A tryptophan beside the paired cysteines of the thioredoxin motif marks the site studied here, on a thioredoxin domain-containing protein from a viral metagenome. The binder is a nanobody. Every structure and every effect on binding described here is computed, not measured.

Target: MYQRIYIIQMETKTIVTEFESRHQFLDFLKSNPGFVVVKLGAEWCGPCKKIHNEVNDFFSRCPENVICCDIDVDDSFDLYAFLKSKKMVTGIPVIMVWKQGSVEYIPDYSYVGADKEGLANFVNMMLNIFGK

Starting nanobody: QVQLQESGGGLVQAGGSLRLSCAASGTIVSKVSMGWYRQAPGKQREWVAGISKRGLTFYADFVKGRFTISRDNAKNTVFLQMNSLKPEDTAVYYCNRFAAELDDPDDPWGKGTQVTVSS

Numbering is sequential along each chain, without antibody conventions. Mutations are always in the nanobody, and each mutant is compared with the baseline, the best design so far.

## Mutant 1

In CDR3, R97 rests against target W44, while F98 contacts target F77, Y80, A81 and K84. What does R97M + F98S do?

Prediction: It ranks far lower, with no reliable pose. Serine probably leaves the hydrophobic patch uncovered, though losing the arginine may matter too.

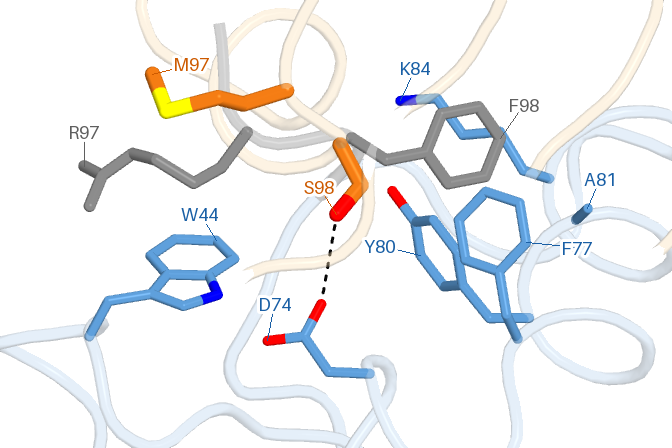
R97M + F98S near target W44, F77, Y80 and K84, with old side chains gray, new ones orange and target residues blue. Here and below, any dashes link polar atoms that lie close in one sampled model; the text counts only contacts that most of the models share.

## Mutant 2

R54 in CDR2 forms a salt bridge with target E18, and F98 lies against the target helix carrying F77. How does R54D + F98Y fare?

Prediction: The calculation strongly disfavors it and finds no convincing complex. Aspartate could repel E18, or the tyrosine hydroxyl could fit poorly against the helix.

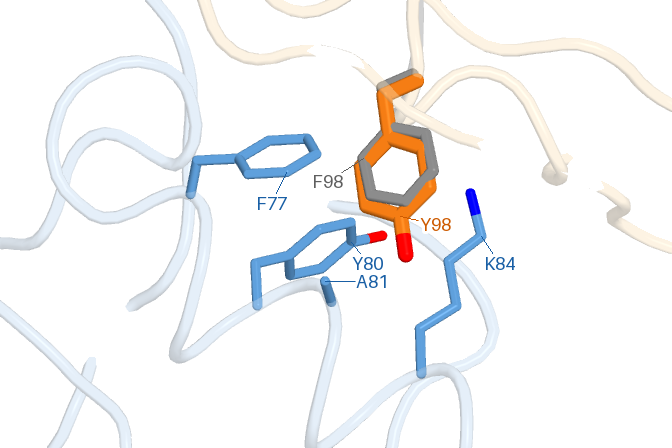
F98Y beside target F77, Y80, A81 and K84.

## Mutant 3

S52 in CDR2 touches target F77, and L102 in CDR3 grazes target T90. What follows from S52G + L102Y?

Prediction: This mutant ranks higher and becomes the baseline. G52 only brushes F77, Y102 finds no lasting partner, and nanobody L56 gains target D78. CDR2 may settle differently, but the contacts do not clearly explain the gain.

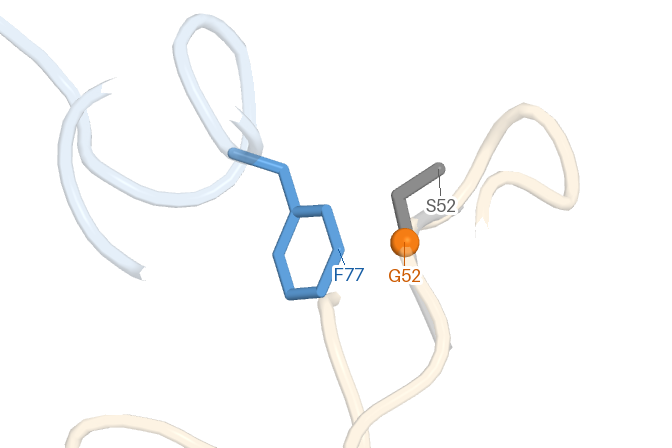
S52G next to target F77.

## Mutant 4

K53 in CDR2 contacts target D74 and pairs with D75, while A99 in CDR3 sits among target W44, Y80 and I92. What about K53R + A99R?

Prediction: The pair is predicted to be severely damaging, leaving no dependable pose. Position 53 keeps its charge, so the likelier cause is a long, charged side chain in alanine's hydrophobic niche.

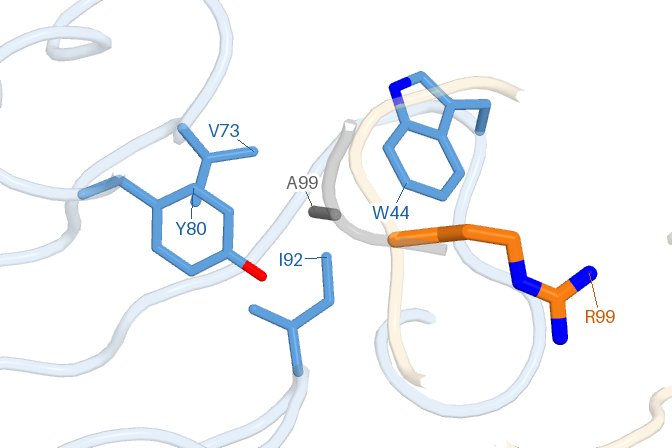
A99R among target W44, V73, Y80 and I92.

## Mutant 5

With A99 in that niche and E101 skimming target T90 and I92, how does A99Q + E101Y compare?

Prediction: It falls far below the baseline, and its placement is uncertain. Even an uncharged glutamine may crowd position 99, although the tyrosine could contribute.

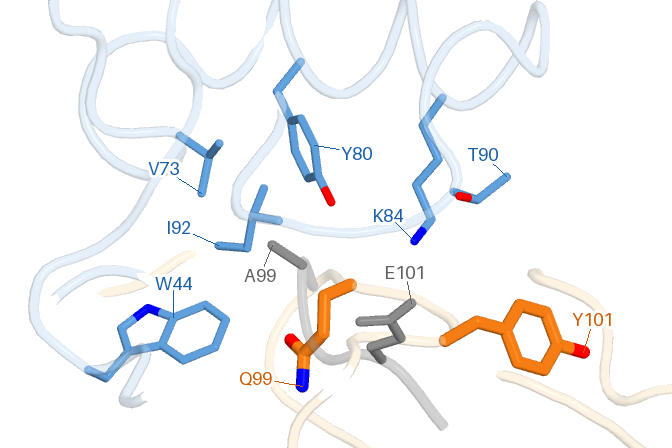
A99Q + E101Y near target W44, Y80, T90 and I92.

## Mutant 6

Besides pairing with target E18, R54 now hydrogen-bonds to the target's D75 backbone. T57, also in CDR2, grazes target F77. What is the effect of R54G + T57N?

Prediction: The mutant ranks lower. Neither new residue holds a target contact. A more flexible loop or the loss of threonine could matter as much as the missing salt bridge.

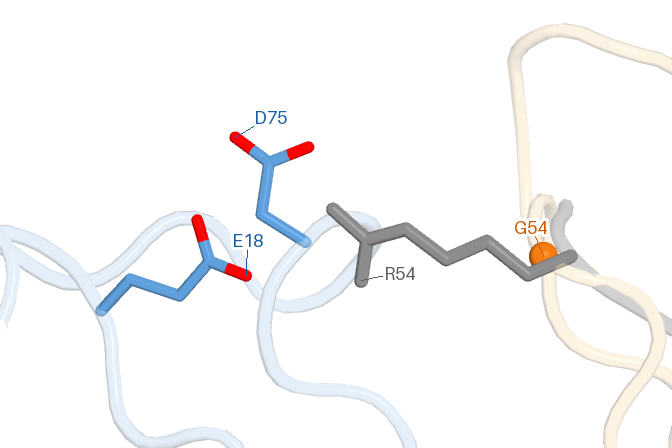
R54G near target E18 and D75.

## Mutant 7

S33 in CDR1 hydrogen-bonds to target D74 through both backbone and side chain, and touches target F77. A100 in CDR3 brushes target W44. How does S33L + A100G do?

Prediction: It is heavily disfavored, with no credible pose. Leucine adds bulk and cannot replace the hydroxyl's bond to D74, while glycine may loosen CDR3.

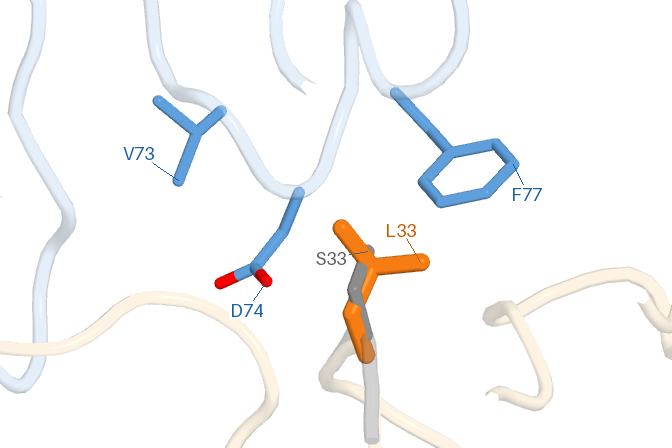
S33L beside target V73, D74 and F77.

## Mutant 8

L56 in CDR2 leans on target F77 and D78. F98 covers target F77, Y80, A81 and K84, its backbone bonding to K84. Where does L56S + F98L rank?

Prediction: Higher, making it the new baseline. S56 still touches F77, and L98 keeps the phenylalanine's contacts. Nanobody framework residue Y37 reaches target K84, E101 meets target W44, and A100 forms a backbone hydrogen bond with target I92. A smaller hydrophobe may let CDR3 seat better, though the two mutations cannot be separated.

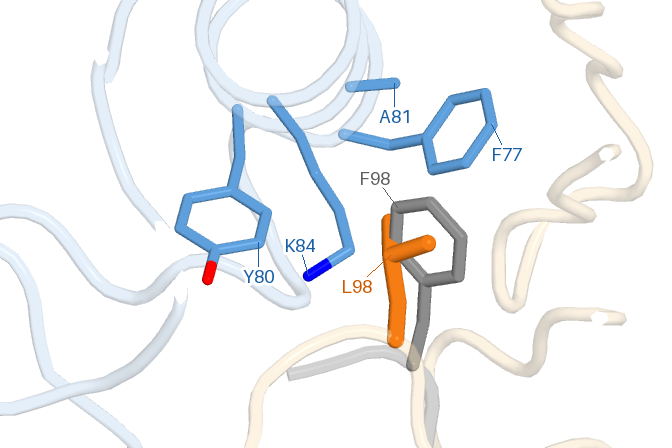
F98L against target F77, Y80, A81 and K84.

## Mutant 9

I28 in CDR1 has no regular partner, whereas F58 in CDR2 spans target R22, F77, A81, F82 and S85. What comes of I28D + F58L?

Prediction: The calculation disfavors it. D28 stays unengaged, and L58 retains only A81. Nanobody E101 gains a salt bridge to target K84, but the backbone bonds from L98 to K84 and from A100 to target I92 disappear. Leucine seems unable to replace the ring's broad face.

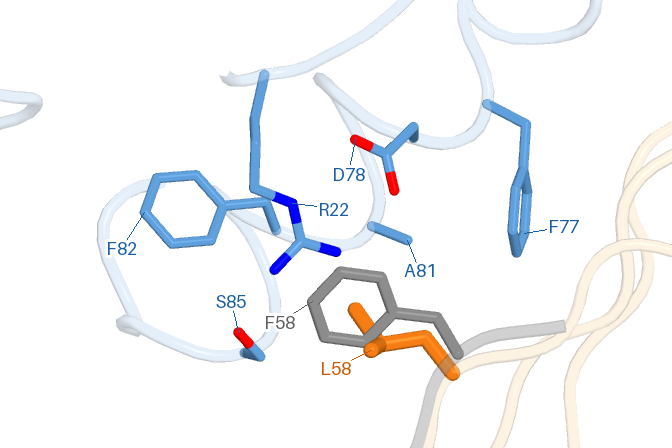
F58L facing target R22, F77, A81, F82 and S85.

## Mutant 10

F58 covers that same patch, and R97 lies against target W44. How does F58Y + R97L compare?

Prediction: It ranks much lower. Y58 keeps the ring's contacts and adds a hydrogen bond to target R22, and L97 still touches W44. However, CDR3 loses its backbone bond to target I92 and some contact with K84 and W44, suggesting that the arginine helps position the loop.

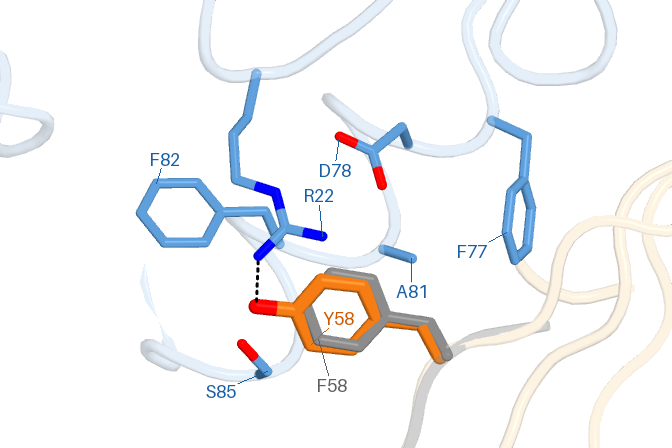
F58Y beside target R22, F77, A81, F82 and S85.

## Mutant 11

A100 bonds backbone to backbone with target I92, and E101 contacts target W44, C45 and P47. What does A100P + E101A do?

Prediction: The pair is predicted to be advantageous and joins the baseline. P100 preserves the I92 bond, and A101 touches only P47. Nanobody A99 trades target W44 for V73, while Y102 bonds to the target's T90 backbone. Proline may stiffen a useful loop shape, or removing glutamate may spare the cost of burying a charge.

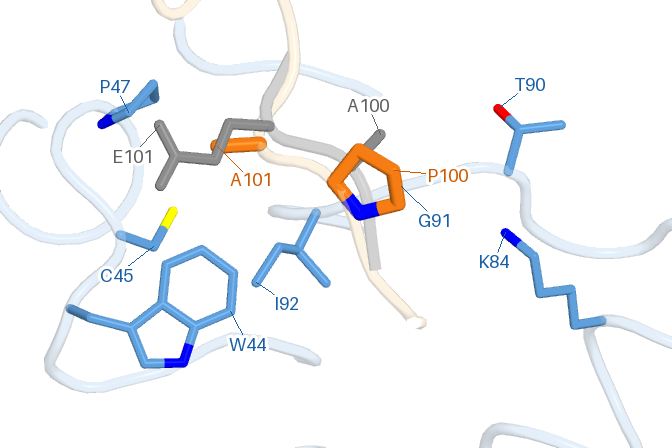
A100P + E101A near target W44, C45, P47 and I92.

## Mutant 12

R54 links to target E18 and D75, and D104 in CDR3 rests on target P47. What happens with R54Y + D104E?

Prediction: The ranking is essentially unchanged, so the baseline stands. Y54 makes no persistent contact, and E104 only skims P47. The salt bridge looks dispensable here, perhaps because water competes for it.

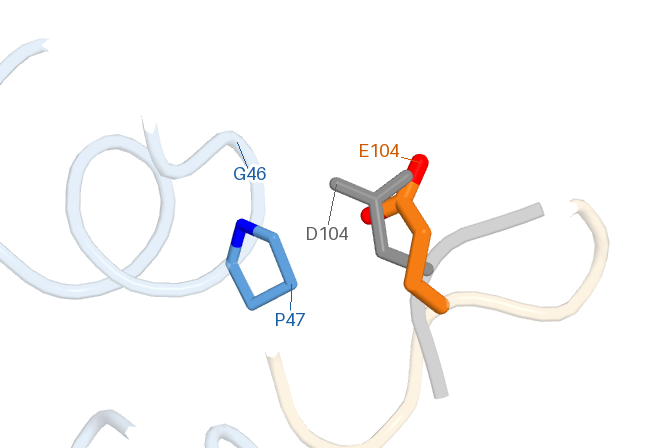
D104E near target G46 and P47.

## Mutant 13

Y102 now lies across target G91, I92, P93, V112 and G113, with hydrogen bonds to T90, G91 and I92. R54 still pairs with target E18. How does R54Y + Y102L fare?

Prediction: It is predicted to be tolerated, without displacing the baseline. Y54 is again unengaged. L102 keeps contact with G91 and I92, including the I92 backbone bond, which may matter more than the ring's wider reach.

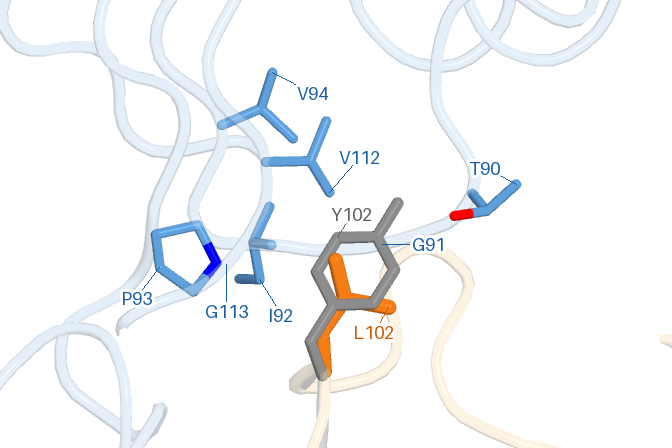
Y102L near target T90, G91, I92, P93 and V112.

## Mutant 14

G52 hardly meets target F77, while R54 holds target E18 and D75. What is the effect of G52S + R54T?

Prediction: The calculation shows no real preference, and the baseline stays. S52 regains F77, and T54 has no stable partner. Glycine at 52 therefore seems unnecessary in this background.

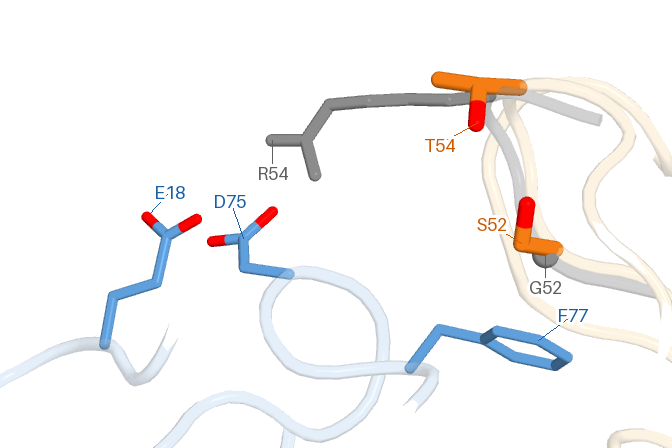
G52S + R54T near target E18, D75 and F77.

## Mutant 15

S33 hydrogen-bonds to target D74, and S56 touches target F77. Where does S33E + S56T rank?

Prediction: Far lower, with no trustworthy pose. Serine to threonine is a modest change, so suspicion falls on glutamate, which brings bulk and negative charge next to D74.

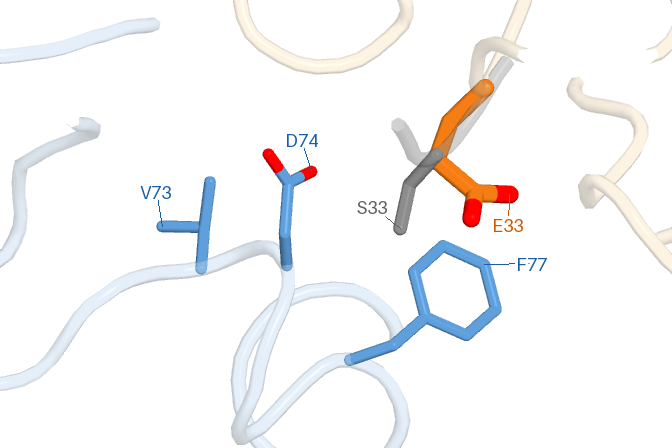
S33E beside target V73, D74 and F77.

## Mutant 16

A99 nestles among target V73, Y80 and I92, and Y102 lines the target loop from T90 to P93. What about A99L + Y102I?

Prediction: The calculation strongly disfavors the pair and cannot place the nanobody reliably. Since leucine is tolerated at 102, crowding at 99 is the likelier cause, though isoleucine's branching could also interfere.

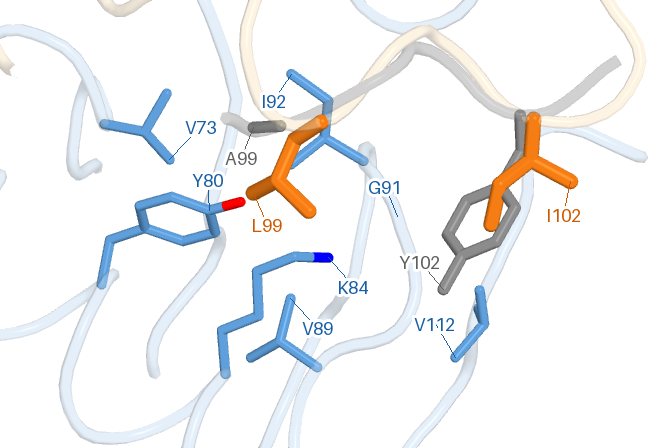
A99L + Y102I near target V73, Y80, G91 and I92.

## Mutant 17

A99 occupies the same niche, and P100 bonds to the target's I92 backbone. How does A99P + P100E do?

Prediction: It ranks lower, although both positions keep their contacts. Elsewhere, nanobody V32 moves from target D74 to W44, and Y37 loses target K84. Moving the proline may reshape CDR3 and shift the whole nanobody.

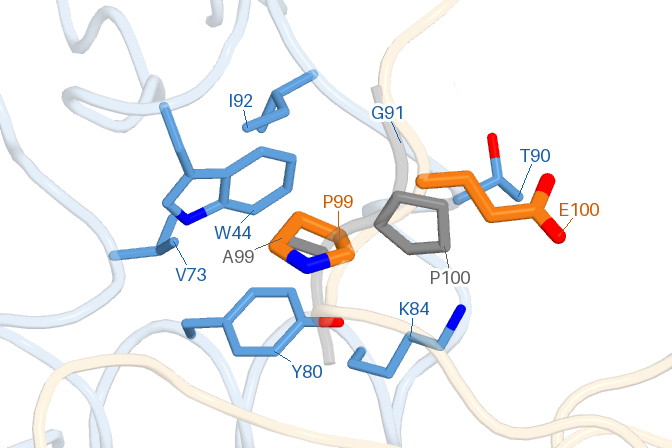
A99P + P100E near target V73, Y80 and I92.

## Mutant 18

V32 in CDR1 touches target D74, and F58 spans target R22, F77, A81, F82 and S85. What follows from V32S + F58Y?

Prediction: It ranks about level, leaving the baseline in place. S32 contacts target W44 instead, while Y58 keeps the ring's contacts and hydrogen-bonds to R22 and S85. This tolerance of tyrosine points to R97L as the likelier problem in mutant 10.

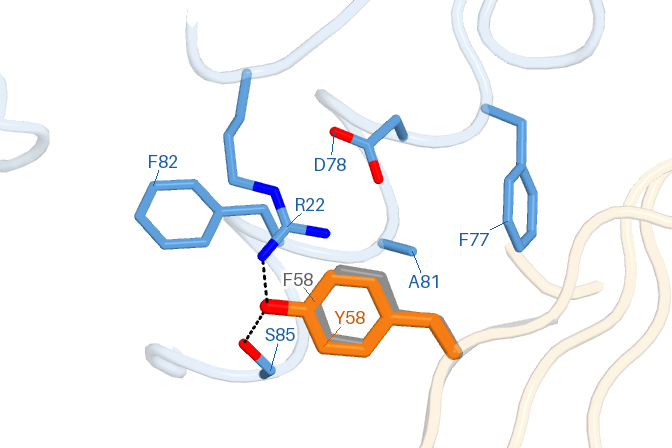
F58Y against target R22, F77, A81, F82 and S85.

## The best design

Mutant 11 is the best overall, carrying S52G + L56S + F98L + A100P + E101A + L102Y. It ranks far above the start, and its interface is predicted with confidence.

Final nanobody: QVQLQESGGGLVQAGGSLRLSCAASGTIVSKVSMGWYRQAPGKQREWVAGIGKRGSTFYADFVKGRFTISRDNAKNTVFLQMNSLKPEDTAVYYCNRLAPAYDDPDDPWGKGTQVTVSS

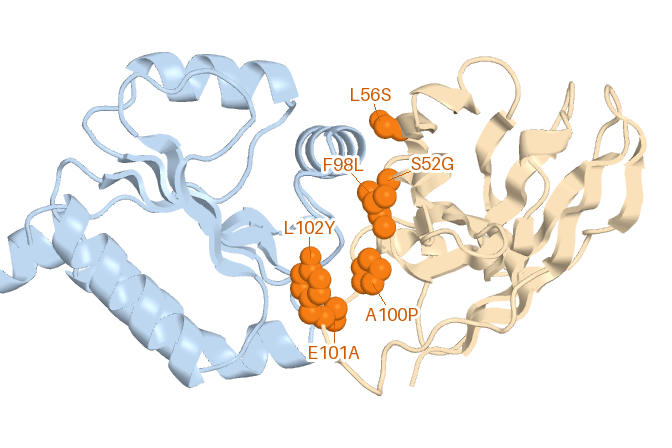
The final complex, with the target pale blue, the nanobody pale orange and side chains that differ from the start as orange spheres.

## What the target wants

The predictions favor hydrophobic cover for the target helix running through F77, Y80, A81 and K84, with leucine at nanobody position 98 and an aromatic ring at 58. They favor a small alanine at 99, against target V73, Y80 and I92, and backbone hydrogen bonds from positions 100 and 102 to I92. Proline at 100 followed by alanine suits this loop, and 102 accepts tyrosine or leucine.

Among polar residues, the predictions favor keeping serine at 33 for target D74 and arginine at 97 beside target W44. Lysine at 53 pairs with target D75, though its importance is unresolved. Position 54 accepts tyrosine or threonine despite losing its salt bridge.

Mutants with larger side chains at 33 or 99, serine or tyrosine at 98, leucine at 58, or no arginine at 97 are all disfavored. Because every mutation is tested in a pair, these individual preferences remain inferences.